Mutating a minibinder against an eCIS core domain-containing protein

Target, an eCIS core domain-containing protein from Hahellaceae: MVYSLDARRHCTPVQASFLGGPMTVRLLRPGRPLPEEVKTTLAPYIAEIDLQRARTHIGIPWYVYGKPCAFTFGHHIYFAPGRYDPESPNGIALIAHELKHVQQFREDGRAGMSANYLYQYAKGRMRRKGHYAAYLDIAYEEAARSLQARVAADLIS

Starting binder, 83 residues: MAFLVFNASSDSGSEKIEKIILKMVSKLKSVAKKNDDDDDDDDDDDPKVMLLMSYLIRAIDKGSLGSFEEAFKYFKKFVKKSN

Backbone model:
């Protein structure tokens, strides 16, 4: 008798005591700074100010559409569970992708980037592209993917 | 095919949807601009903007004019109640 676990026994607490859930925006959490090793590794790619002010979170806010693997707003980066991996080349490359968005928010402002991002996504969808194809065509995402690919290639080599 | 040409006046339908999207973008920009004007680390309005972005992306993904208008009306209520 080596096994006796019963997955029906849910230890999951009720996360759904949110009767005001959609109307009650979750209070901002401070997040965690990037590990020093990650900052050192990414220093050739990302401006110091963005490395120092970035804040990481585990868990994407429930209202974020599309179940992305990571999500950035302002200088806050949110990772889906299991997607924050600061010790692997691909994990560090994903962090670089999101740090590119931190830079873009700083350069264009929250207003500018949010508006431009939404408009480009909408244009892709109006051209009957699928959700993913419209996402790929956003200039901010192209730039972030380009940096991610470069970091991954450099770290794996 | 005449029906496809008539119905494929997608430029006309596309123009209506685009105008609604530009109104949504303008409102998003206004809300996000208010957030940017508070340059402190005070990110109190970030959840409002993130919520608006999420609703608008979902409405655009669903691709109907009614969904765009419904999402925008619903968001306006959220912003009003959140203030």
């Amino acid at each position: 008798m080596v096994y006796s676990l019963d997955a029906r026994r849910h230890c999951t607490p009720v996360q759904a005591s949110f009767l005001g859930g959609p109307m009650t925006v979750r209070l901002l959490r401070p997040g965690r700074p990037l590990p020093e090793e990650v900052k050192t590794t990414l220093a050739p790619y990302i401006a110091e100010i963005d490395l120092q002010r970035a804040r990481t979170h585990i868990g994407i806010p429930w209202y974020v559409y599309g179940k992305p693997c990571a999500f950035t707003f302002g200088h806050h980066i949110y990772f889906a569970p299991g997607r924050y991996d600061p010790e692997s080349p691909n994990g560090i490359a994903l962090i670089a992708h999101e740090l590119k968005h931190v830079q873009q928010f700083r350069e264009d402002g929250r207003a500018g980037m949010s508006a431009n991002y939404l408009y480009q996504y909408a244009k892709g969808r109006m051209r009957r592209k699928g959700h993913y194809a419209a996402y790929l065509d956003i200039a901010y995402e192209e730039a972030a993917r380009s940096l991610q690919a470069r970091v991954a290639a450099d770290l794996i080599s | 095919m005449a029906f496809l040409v008539f119905n494929a006046s997608s430029d006309s339908g596309s123009e209506k949807i685009e105008k609604i999207i530009l109104k949504m973008v303008s409102k998003l920009k206004s809300v996000a601009k208010k957030n940017d004007d508070d340059d402190d680390d005070d990110d109190d309005d970030d959840p409002k903007v993130m919520l608006l972005m999420s609703y608008l992306i979902r409405a655009i993904d669903k691709g109907s004019l009614g969904s765009f208008e419904e999402a925008f009306k619903y968001f306006k209520k959220f912003v009003k109640k959140s203030n």

The site had two main parts. A helical stretch of the target ran from Arg110 past Ala111, Ala115 and Leu118 to Arg125 and Met126, and beside it lay an aromatic patch of loop residues Tyr63 and Tyr65 and strand residues Phe71 and Phe73. The binder's first helix followed the helical stretch, while its second reached both parts. All structures and binding changes described here came from computation, not experiment.

Each step mutated the best design so far, called the parent.

Step 1, K29Y in the first helix, was predicted to improve binding greatly. Binder Lys29 had rested on target Ala115, whereas the tyrosine covered both Ala115 and Ala111, and binder Lys33 also settled against that Ala111. Alanines leave a low, nonpolar surface on a helix, which plausibly suits a flat ring. The gain came although binder Asp36 lost its salt bridge to target Arg110. This variant became the parent.

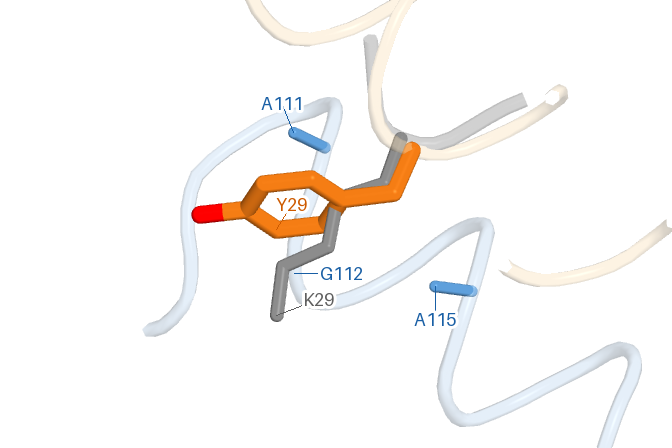
K29Y, with the old side chain in gray, the new one in orange, and target Ala111, Gly112 and Ala115 in blue. The close-ups each come from a single predicted structure, whose polar contacts are dashed; the text counts only contacts that most of the models share.

Step 2 made P47F in the second helix, and the variant was predicted to bind more weakly. The proline had contacted target Val25 and Arg26; phenylalanine kept Arg26 and traded Val25 for Tyr63. The ring may have been too bulky for this spot, and it was not kept.

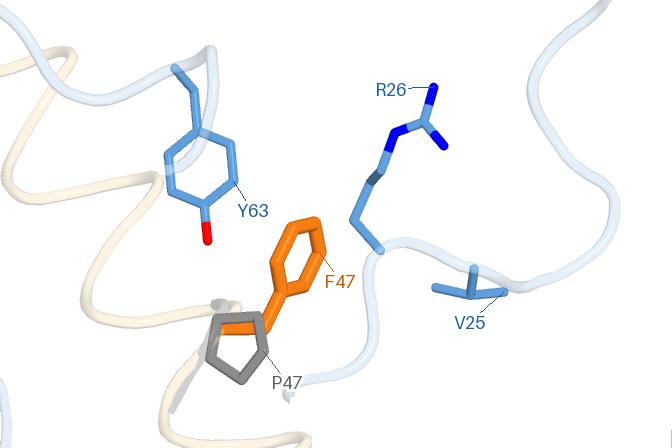
P47F beside target Val25, Arg26 and Tyr63.

Step 3, D45N in the second helix, left predicted binding essentially unchanged. The aspartate only grazed target Arg26 and the asparagine had no lasting partner, so this charge seemed to matter little. The parent stayed.

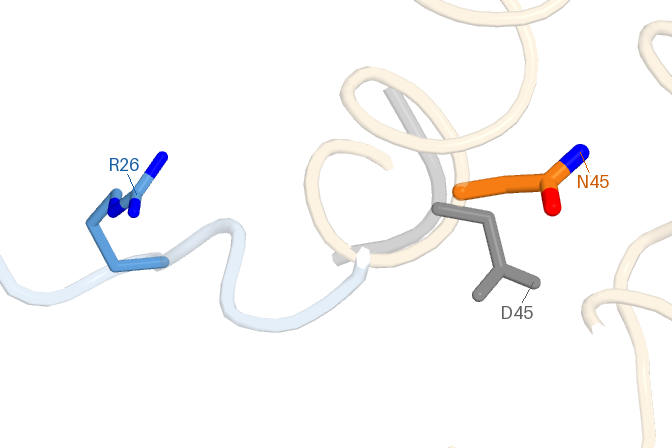
D45N near target Arg26.

In step 4, A8R+V25F+F78Y, the predicted effect was strongly negative. Binder Val25, in the first helix, had nestled among target Ala115, Leu118 and Tyr119, but phenylalanine reached only Leu118. Binder position 78, in the third helix, lost its contact with target Val25, while loop position 8 stayed uninvolved. The binder shifted, losing contacts with target Ala122 and Met126. Crowding by the new phenylalanine is a reasonable guess, though it was never tested alone.

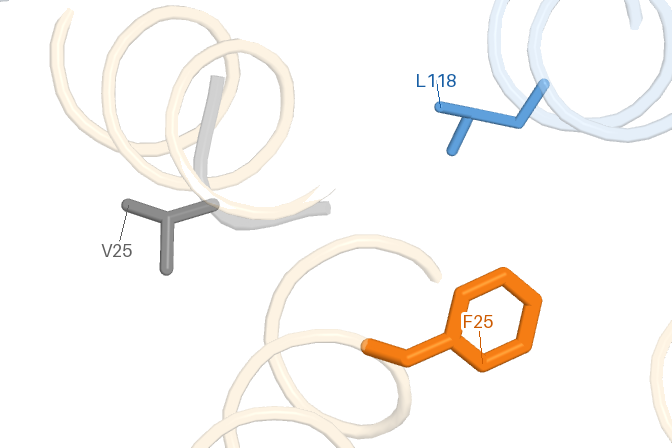
V25F and target Leu118, with the old binder laid onto the new pose.

Step 5, A32L+N35E+D43N, was expected to give a much weaker binder. All three new side chains or their backbones engaged target Arg110: Leu32 by packing, Glu35 by a salt bridge and Asn43 by a backbone hydrogen bond. However, binder Asp43's hydrogen bond to target His76 was gone, and the first helix gave up contacts with target Leu118, Tyr119 and Met126. Gains around one arginine apparently could not repay that packing.

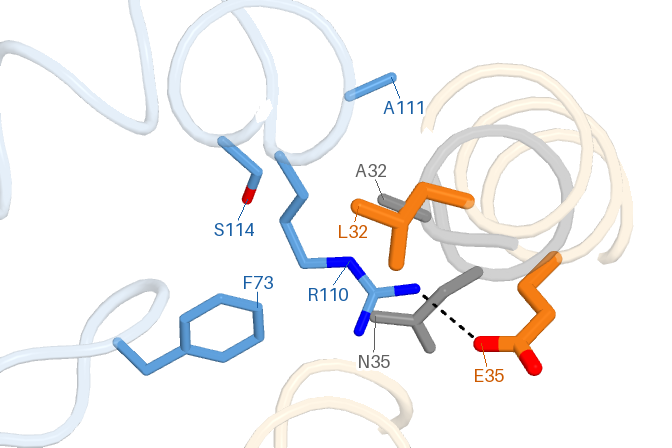
A32L and N35E with target Phe73, Arg110, Ala111 and Ser114.

Step 6, S14V+A32L+D46E, was predicted to impair binding severely. In the first helix, position 14 still skimmed target Met126 and position 32 still met target Ala111. In the second, Asp46 had lain against target Phe73 while pairing with Arg110; the longer glutamate kept Phe73 but exchanged Arg110 for target Leu28. The same charge did not preserve the salt bridge, although A32L, shared with step 5, could also have been responsible for the result.

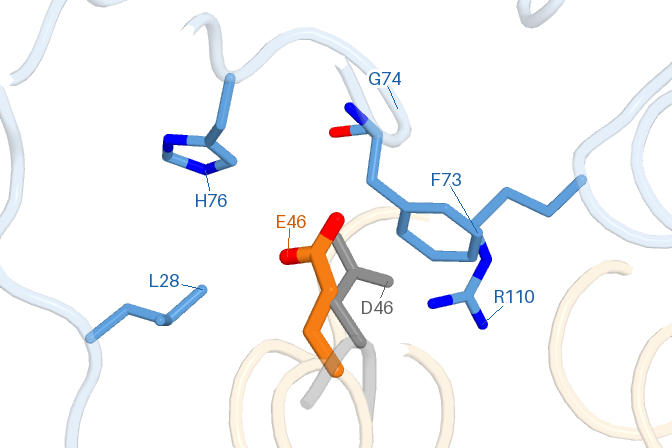
D46E among target Leu28, Phe73, His76 and Arg110.

With L56I in step 7, the predicted effect was negative. Both side chains touched target Leu118 from the second helix, but the first helix lost contacts with target Tyr119 and Met126. Isoleucine branches closer to the backbone and may have changed how the two helices sat together. The K29Y design remained the parent.

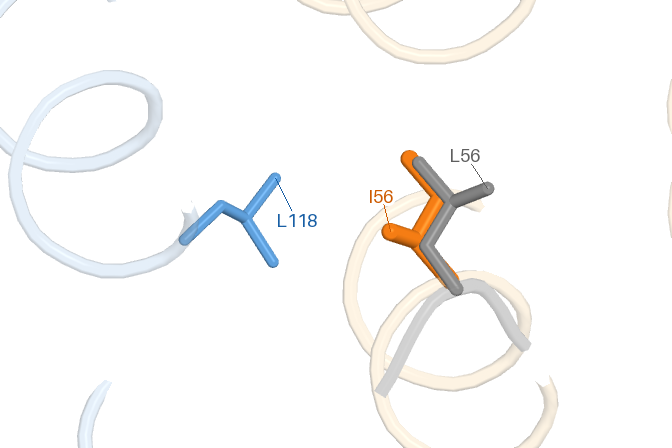
L56I next to target Leu118.

Step 8 made L51I in the second helix, and this design was predicted to bind more tightly. Isoleucine lay against target Tyr63, as leucine had. Elsewhere, binder Arg58 gained a hydrogen bond to that tyrosine's backbone and binder Ser64 met target Arg125, while other contacts lapsed, including binder Leu28 with target Leu118. The new shape perhaps seated the helix better against the tyrosine loop. K29Y+L51I became the parent.

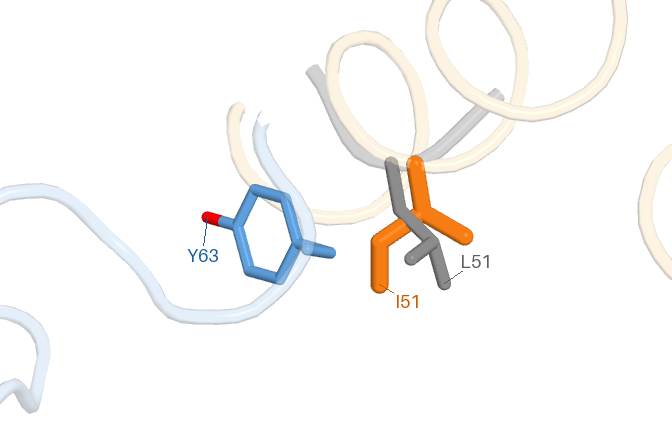
L51I next to target Tyr63.

Step 9, S14D+P47A+V49I, was predicted to bind far more weakly. The local contacts did not explain it: binder positions 14 and 47 remained marginal, and 49 stayed on target Phe73. Farther off, the binder lost the Arg58 and Ser64 contacts gained in step 8, along with the salt bridge from its Asp43 to target Arg110.

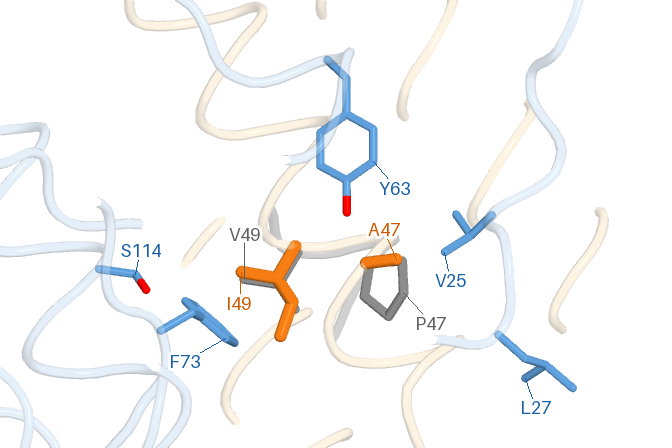
V49I and P47A with target Val25, Leu27, Tyr63, Phe73 and Ser114.

For step 10, Y55I in the second helix, the predicted effect was sharply negative. The tyrosine had no stable target partner. Isoleucine found target Phe18, but the binder moved and its Asp46 left target Phe73 and Arg110. Binder Tyr55 may have supported the binder's own fold.

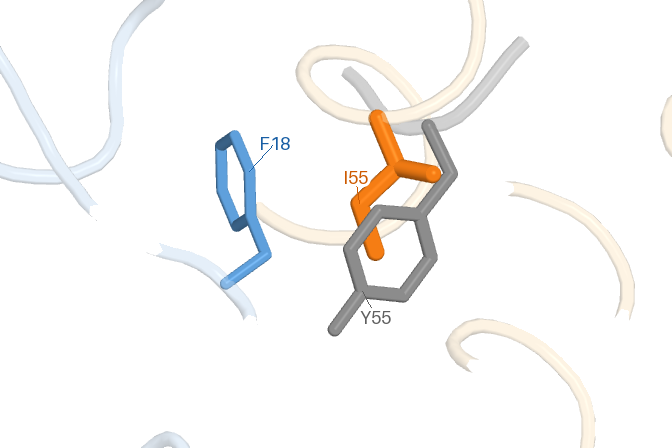
Y55I beside target Phe18.

Step 11, E18Q+D36T+D61A, was expected to make a far weaker binder. Binder Glu18 had bonded to target Tyr119 and Lys123, binder Asp36 to the backbone of target Arg110 and Ala111, and binder Asp61 to target Tyr65 and Arg125. The variant could not be placed reliably, so its contacts were unknown. Removing three carboxylate anchors at once probably cost too much, but their shares could not be separated.

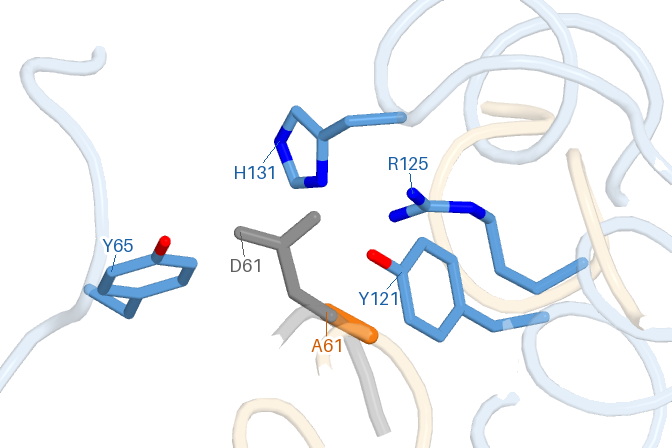
D61A with target Tyr65, Tyr121, Arg125 and His131, the variant laid onto the earlier design's pose.

Step 12, N7E in a binder loop, was predicted to impair binding greatly. Neither residue held a target contact, so the cause was unclear. The binder nevertheless repositioned, and its Asp36 and Asp43 lost a hydrogen bond and a salt bridge, respectively, to target Arg110.

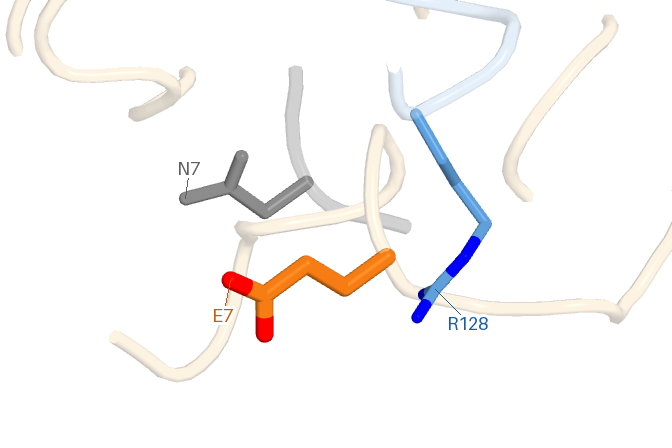
N7E and target Arg128, with the old binder laid onto the new pose.

Step 13 made I57A in the second helix, giving a design predicted to bind much more weakly. The isoleucine had spanned target Tyr65 and Tyr121, linking the two parts of the site. With alanine, no dependable binding arrangement emerged. A methyl group was presumably too small to fill the space between the rings.

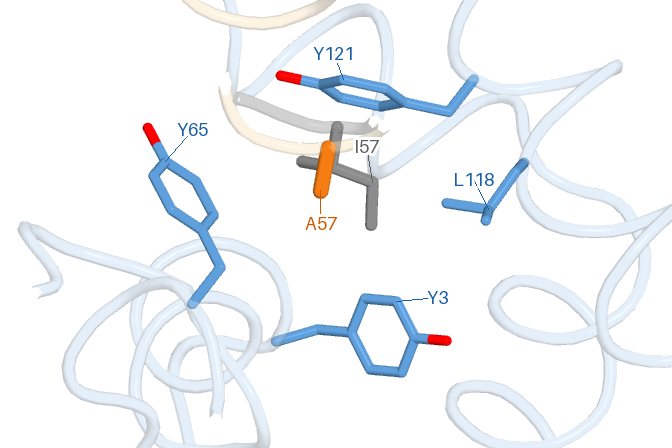
I57A among target Tyr3, Tyr65, Leu118 and Tyr121.

The predicted effect of step 14, D36E+Y55I+R58K, was heavily negative. Binder Glu36 retained the hydrogen bonds to the backbone of target Arg110 and Ala111, and binder Ile55 had no regular partner. Binder Lys58 stayed on target Tyr65 but lacked arginine's bond to the Tyr63 backbone. As in step 10, the binder shifted and its Asp46 lost its packing, so Y55I might account for much of the loss.

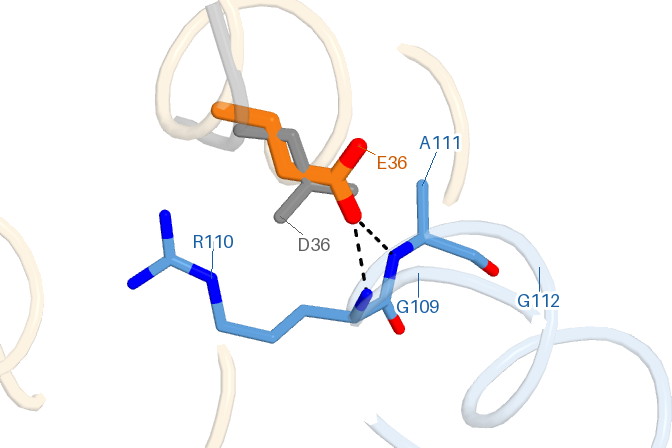
D36E beside target Gly109, Arg110, Ala111 and Gly112.

Step 15, P47M, was expected to yield a much weaker binder. Methionine pressed against target Tyr63, which proline had only brushed, but the binder moved and lost its Arg58 bond to that residue's backbone and its Ser64 contact with target Arg125. Together with P47F, this suggested that the position had little room for bulk. The parent was still K29Y+L51I.

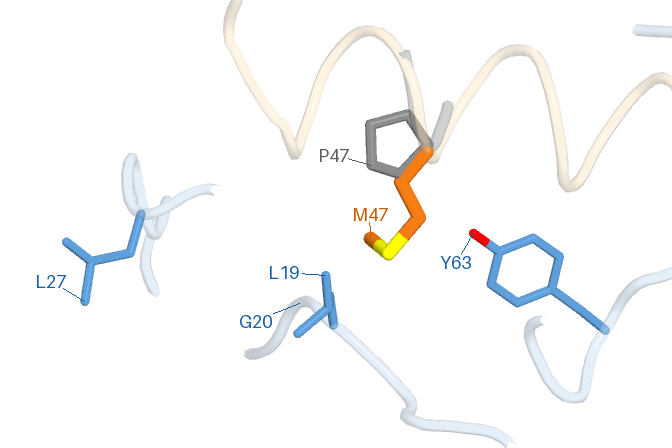
P47M with target Leu19, Gly20, Leu27 and Tyr63.

Step 16, L4P+P47A+G63F, was predicted to improve binding and was kept. Binder Pro4, in a loop, made no persistent contact, while Ala47 and Phe63 in the second helix only grazed target Tyr63 and Met126, respectively. Target Leu118 gained binder Leu28 and Ile57 as partners and lost binder Val25. The benefit may have been indirect, and no single mutation could be credited; P47A had also been part of the unfavorable step 9.

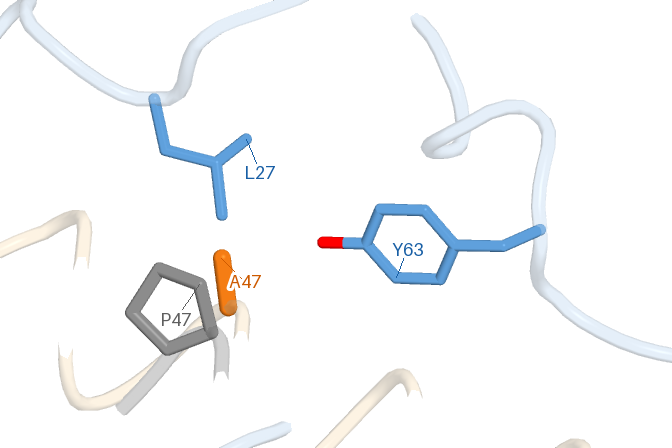
P47A near target Leu27 and Tyr63.

The best design overall carried L4P+K29Y+P47A+L51I+G63F and was predicted to bind far more tightly than the start: MAFPVFNASSDSGSEKIEKIILKMVSKLYSVAKKNDDDDDDDDDDDAKVMILMSYLIRAIDKFSLGSFEEAFKYFKKFVKKSN

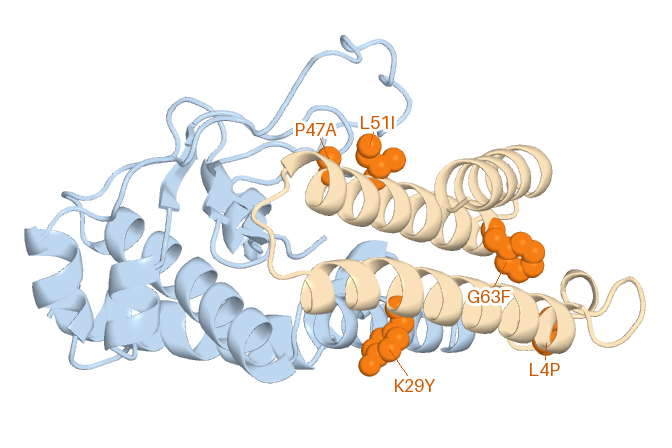
The final complex, with the target in pale blue, the binder in pale orange and side chains that differ from the start as orange spheres.

Against this target, the predictions favored two binder helices with closely fitted nonpolar faces. On the first, that meant an aromatic Tyr29 over target Ala111 and Ala115, alongside the binder's compact Val25 and Ala32. On the second, it meant branched Ile51 on target Tyr63, a full-sized Ile57 between target Tyr65 and Tyr121, and leucine at 56, with binder Val49 and Met50 covering target Phe73. The favored designs also kept polar anchors: binder Asp36 and Asp46 at target Arg110, binder Arg58 at the target Tyr63 backbone, and binder Asp61 at target Tyr65 and Arg125.

The predictions disfavored bulk at binder position 47, shrinking Ile57 and stripping several acidic anchors together. They also went against Y55I and N7E, so a binder residue without a target contact was not necessarily free to change.